# Designing a minibinder for a subunit of DNA polymerase V

A phenylalanine on a β-strand marks the site studied here on the target, the autoproteolytic subunit of bacterial error-prone translesion DNA polymerase V.

Target sequence: MTDKPESDDFPPLMASSVMAGFPSPAEQYIDTKLDLNRLLAPHAAATFFVRASGDSMTGVGIHSGDILVVDRSLEAVDGSIVIAAVDNDFTVKRLRKTPRRICLESANPEFADIELSSESELRLFGVVTAVIHRFVRLK

Starting 63-residue minibinder: QAVSIKSKDGVYFLEVFFPDDGDDDDDEKRRILRELRRLLSSENAGSAATRRKIVDLFEKLIQ

That phenylalanine, target F90, meets both strands and the second helix of the starting binder. The binder's second strand pairs with the backbone of target F49 and R51, while its second helix lies across target F48, R123 and F125. All structures and binding effects described here are computed, and only experiments could confirm them.

## Trial 1

What happens when Y12P, in the binder's loop, joins L14F and F17L in its second strand?

Predicted binding is improved, and this becomes the best design so far. F14 keeps the leucine's contacts with target V50 and F90 and adds I83. L17 retains the backbone pairing with target F49 and extends its packing to V50 and I67. P12 trades the tyrosine's contacts for a backbone hydrogen bond to target S53. The binder also shifts, bringing its F13 against target F90, T91 and V92. Fuller hydrophobic packing may explain the gain, but no single swap can be credited.

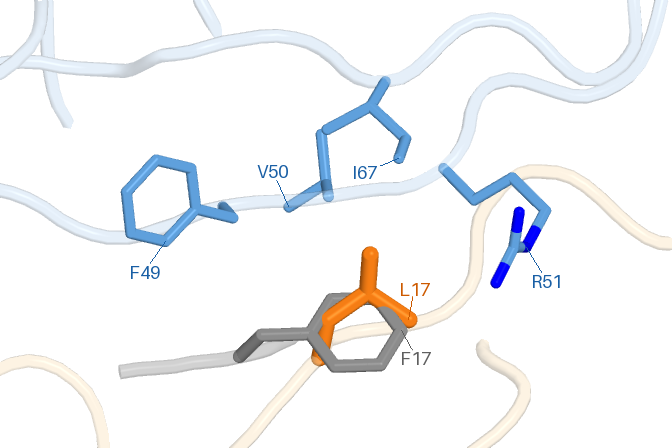
F17L, with the old side chain in gray, the new one in orange, and target F49, V50, R51 and I67 in blue. Here and below, any dashes link polar atoms that lie close in one sampled model; the discussion ignores those that don't recur across predictions.

## Trial 2

How does F58I, in the second helix, affect the design?

It is predicted to weaken binding, so F58 stays. The phenylalanine lies against target F48, F90 and F125, whereas isoleucine reaches only F90. The shorter, branched side chain probably cannot span this aromatic cluster.

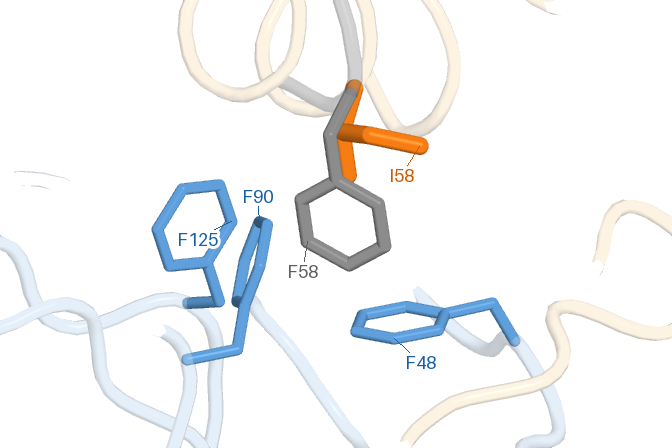
F58I beside target F48, F90 and F125.

## Trial 3

What follows from the loop swap K8L together with the second-strand swaps E15K and L17P?

Predicted binding is greatly reduced, and the swaps are dropped. The variant cannot be placed reliably, so its contacts are unknown. Previously, K8 hydrogen-bonded through its backbone to target D89, E15 formed a salt bridge with target R51, and L17 paired with target F49. Lysine could repel that arginine, and proline lacks the amide hydrogen used in strand pairing, so either may contribute.

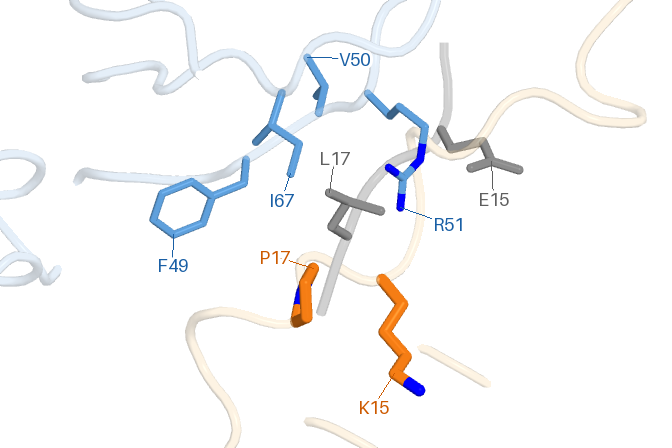
L17P and E15K, laid onto the earlier design's pose, with target F49, V50, R51 and I67.

## Trial 4

What does F14G do in the second strand?

Predicted binding is essentially unchanged, and F14 is retained. Glycine gives up the packing against target V50, I83 and F90 and only grazes R51, A52 and S53. Meanwhile, binder F13 reaches target I83, and binder R51 gains a salt bridge with target D89. These adjustments may offset the missing ring.

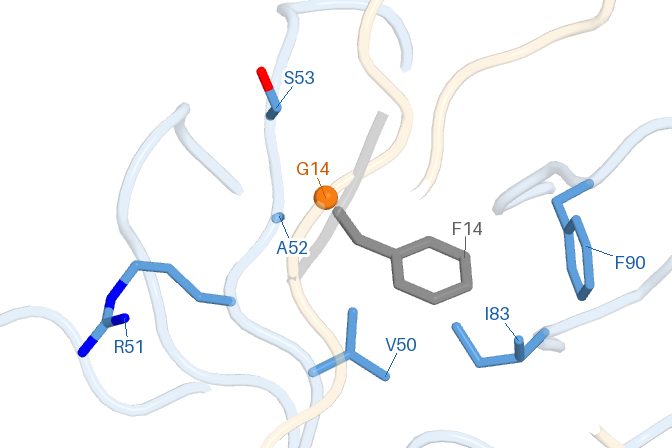
F14G among target V50, R51, A52, S53, I83 and F90.

## Trial 5

How do P12H in the loop, V16W in the second strand and R52H in the second helix fare together?

The variant is a poorer predicted binder and is set aside. W16 gains packing against target F48 and H52 hydrogen-bonds to target N88, where the old residues made only glancing contact. However, H12 loses the backbone hydrogen bond to target S53, the binder shifts, and its F13 loses both its pairing with S53 and its packing against target T91 and V92. Those losses plausibly outweigh the gains.

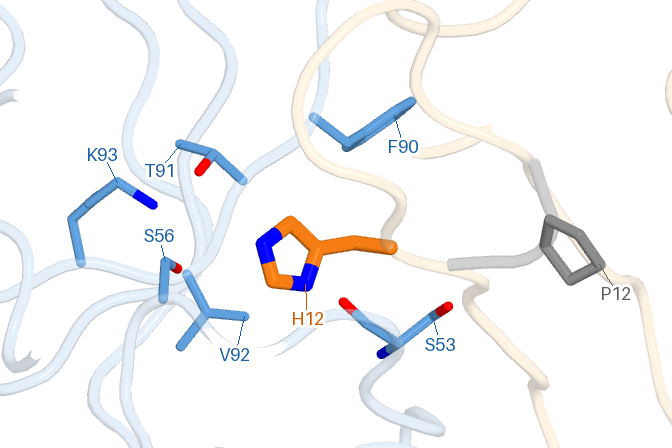
P12H, with the old binder laid onto the new pose, near target S53, S56, F90, T91 and V92.

## Trial 6

What is the effect of S7Q in the loop with D56P and E59L in the second helix?

They are predicted to impair binding severely and are not kept. No dependable arrangement of the complex emerges. S7 only brushed target D89, but D56 and E59 both formed salt bridges with target R123. Removing those charges is a likely cause, as is putting proline within a helix.

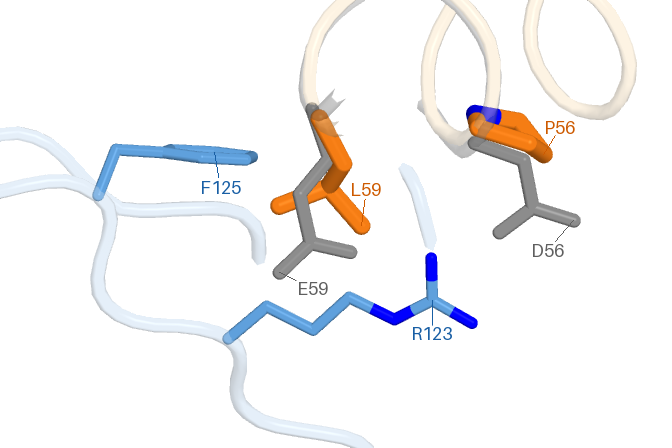
E59L and D56P with target R123 and F125.

## Trial 7

Does V55A, in the second helix, alter the prediction?

Predicted binding stays about the same, and V55 remains. Valine touches target A85, N88, F90, R123 and F125, while alanine keeps only N88 and F90. Binder R51 gains packing against target N88, and binder F13 loses target V92. The valine's extra reach appears dispensable.

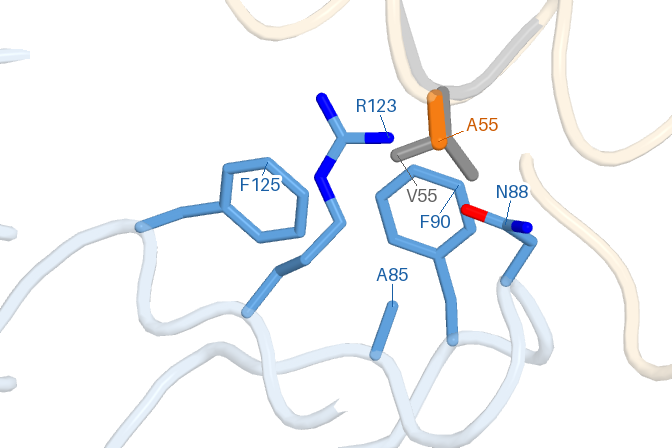
V55A facing target A85, N88, F90, R123 and F125.

## Trial 8

What comes of combining F14L in the second strand with R52L and I54M in the second helix?

Predicted binding is reduced, so the best design so far stands. L14 keeps target V50 but exchanges I83 and F90 for V92. L52 sits more closely against target N88 than arginine did, and M54, like isoleucine, only skims target F90. The contacts do not clearly explain the decline, and since glycine is tolerated at position 14, losing the ring is not a sufficient explanation.

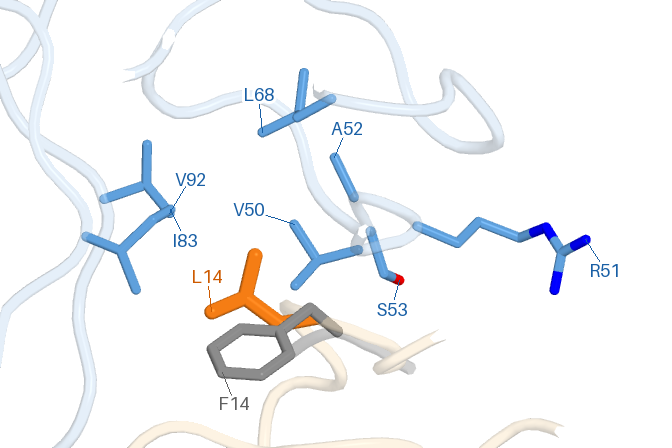
F14L with nearby target residues including V50, I83 and V92.

## Trial 9

How does the design respond to E15W in the second strand, V55Q in the second helix and Q63E at the chain's end?

It becomes a far poorer predicted binder, and the swaps are discarded. Its position on the target is too uncertain to assign contacts. Tryptophan cannot replace the salt bridge from E15 to target R51, and glutamine brings a polar group to where V55 met target F90 and F125. Either could matter more than the swap at Q63, which scarcely met target R72.

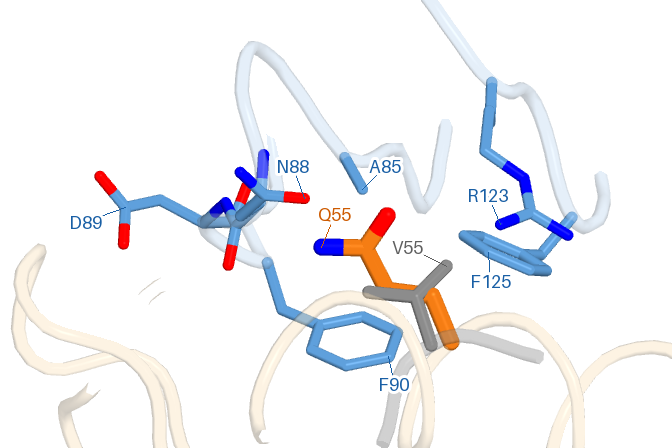
V55Q with target A85, N88, D89, F90, R123 and F125.

## Trial 10

What results from I5L in the first strand, F13T in the second and V55W in the second helix?

The set is predicted to weaken binding and is not carried forward. L5 still meets target F90. T13 keeps the pairing with target S53 but replaces packing against F90, T91 and V92 with a hydrogen bond to the F90 backbone. W55 leaves target A85, N88 and F90 and reaches D87 and E121, while binder I62 loses its hydrogen bond to target R72. Thinner nonpolar cover over F90 may be responsible.

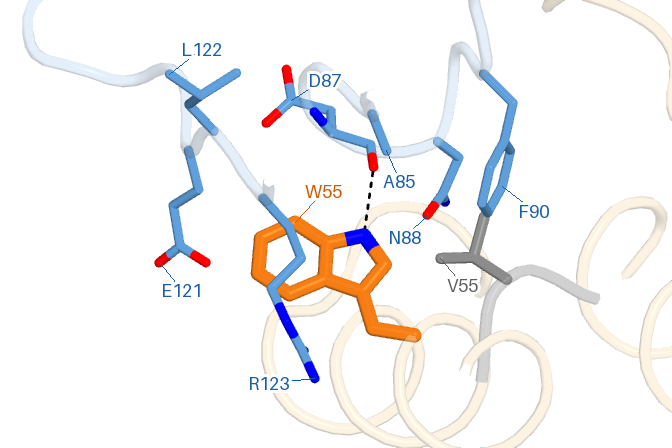
V55W among target A85, D87, N88, F90, E121 and R123.

## Trial 11

Where do the second-strand swaps E15Y and L17F, plus R51M in the binder's second helix, leave the design?

They are predicted to impair binding, and none is kept. Y15 loses both the salt bridge and the backbone pairing with target R51. F17 still touches target F49 but no longer pairs with it, and binder F13 unpairs from target S53. Binder M51 gains packing against target N88 and F90, apparently too little to make up for the loosened strand.

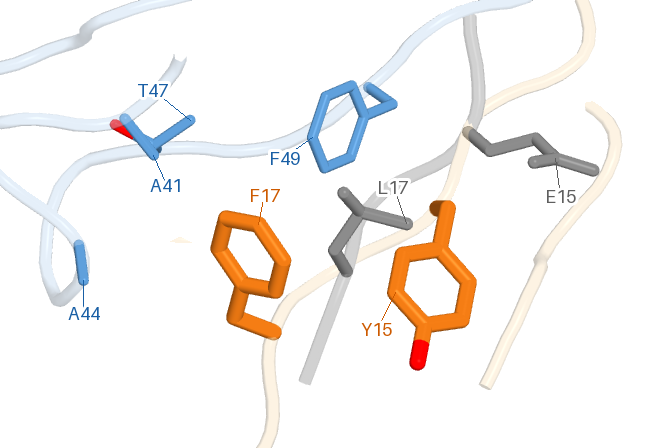
L17F and E15Y, with the old binder laid onto the new pose, near target A41, A44, T47 and F49.

## Trial 12

What happens with R51N, D56P and E59D, all in the binder's second helix?

Predicted binding is sharply reduced, and the swaps are dropped. The modelled complex is too doubtful to interpret. Binder R51 had only light contacts, whereas D56 and E59 engaged target R123. Aspartate preserves the charge at position 59 but shortens its reach. D56P, shared with trial 6, is a natural suspect, though it is not tested alone.

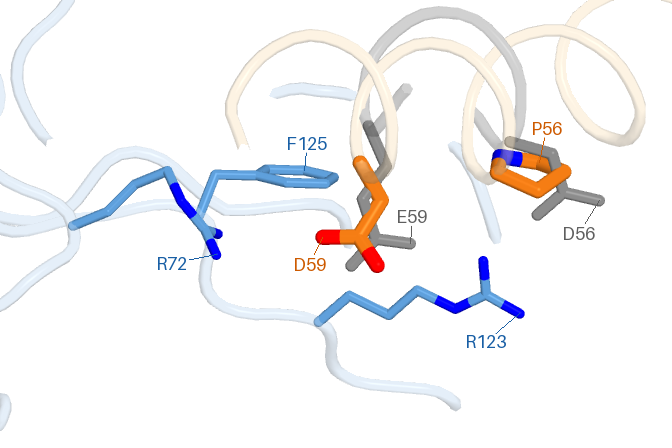
E59D and D56P with target R72, R123 and F125.

## Trial 13

How does F13V, in the second strand, compare with the best design so far?

It is predicted to strengthen binding greatly and is carried forward. Valine preserves the pairing with target S53 and the packing against F90 and T91, but no longer reaches V92. Binder V55 also loses target A85. These contacts do not explain the gain. One possibility is that valine, being β-branched, favors the strand conformation while remaining nonpolar, unlike the threonine in trial 10.

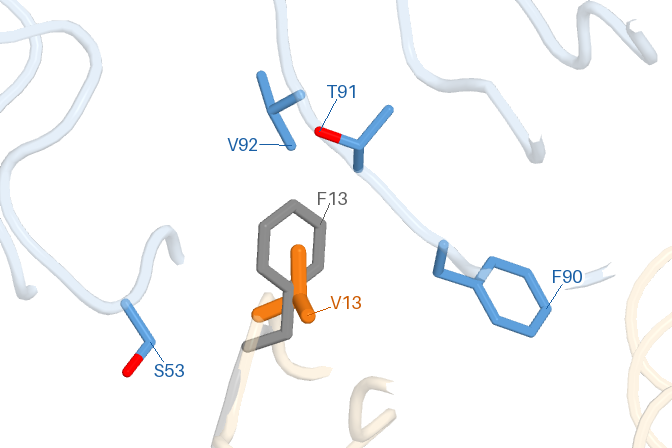
F13V beside target S53, F90, T91 and V92.

## Trial 14

What does I5P do in the first strand?

The result is a much poorer predicted binder, so I5 stays. Proline still touches target F90, and contacts even appear between binder P12 and target S53 and between binder V55 and target A85. The cause may instead lie within the binder, where proline could disrupt the first strand.

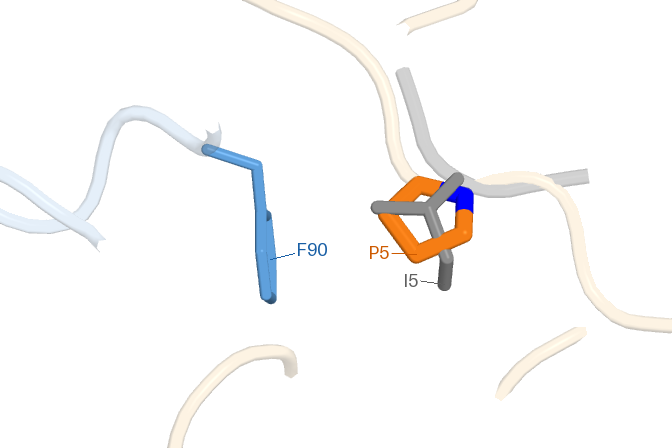
I5P next to target F90.

## Trial 15

What follows from A2S and K6L in the first strand with L40Y in the first helix?

Together they are predicted to improve binding, giving a new best design so far. Position 2 has no lasting target contact before or after. L6 grazes target F90 as lysine did, and Y40 newly brushes it. Binder P12 gains a backbone hydrogen bond to target S53, but that also happens in trial 14. The contacts thus explain little, and the benefit may come through the binder's own fold.

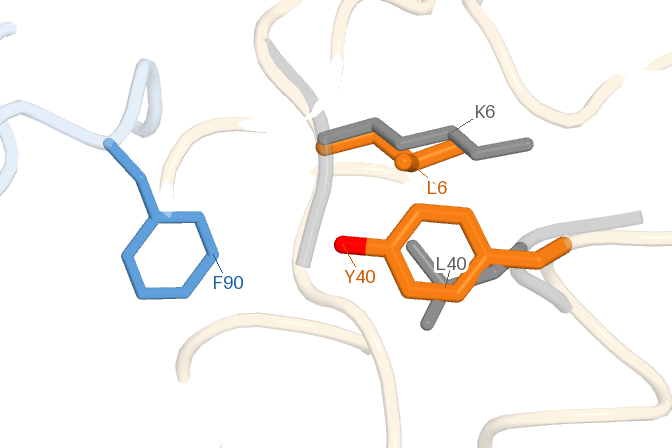
K6L and L40Y with target F90.

## Trial 16

What is the effect of D21G, in the loop after the second strand?

Predicted binding is practically unchanged, and D21 is retained. Neither residue makes a persistent contact with the target, which probably explains the indifference.

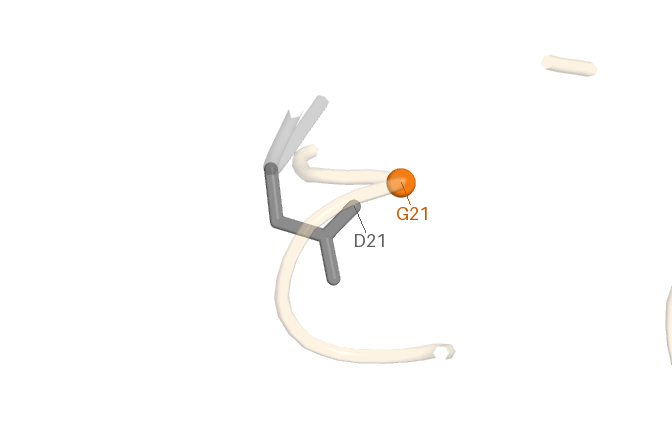
D21G, with the old binder laid onto the new pose and no target residue close enough to draw.

## The final design and what the target wants

The best design overall comes from trial 15. It carries A2S, K6L, Y12P, F13V, L14F, F17L and L40Y, and is a far better predicted binder than the start, with a confidently modelled interface.

Final sequence: QSVSILSKDGVPVFEVLFPDDGDDDDDEKRRILRELRRLYSSENAGSAATRRKIVDLFEKLIQ

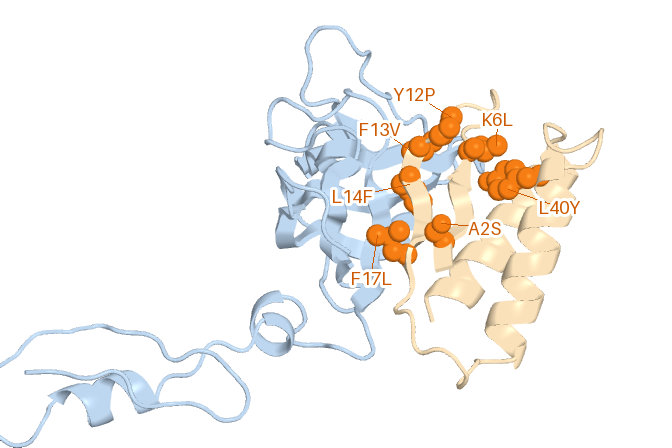
The final complex, with the target in pale blue, the binder in pale orange and side chains that differ from the start as orange spheres.

The predictions favor a binder strand whose positions 13, 15 and 17 pair with the backbone of target S53, R51 and F49. Valine at 13 has the clearest support. Glutamate at 15 complements target R51, and leucine at 17 fits against target V50 and I67, although the evidence for both comes from combined swaps.

They also favor nonpolar cover for target F48, F90 and F125, supplied by an aromatic ring at binder position 58 along with I5 and I62. Acidic side chains at binder positions 56 and 59 suit target R123. Binder positions 14 and 55 tolerate smaller residues, while glutamine and tryptophan at 55 appear only in poorer predicted binders.

The predictions argue against swapping binder F58 for isoleucine, removing the acids that face the target's arginines, or gaining side-chain contacts at the expense of strand pairing. Proline is accommodated in the loop at position 12, but every variant placing it in a strand or helix is predicted to bind far more weakly.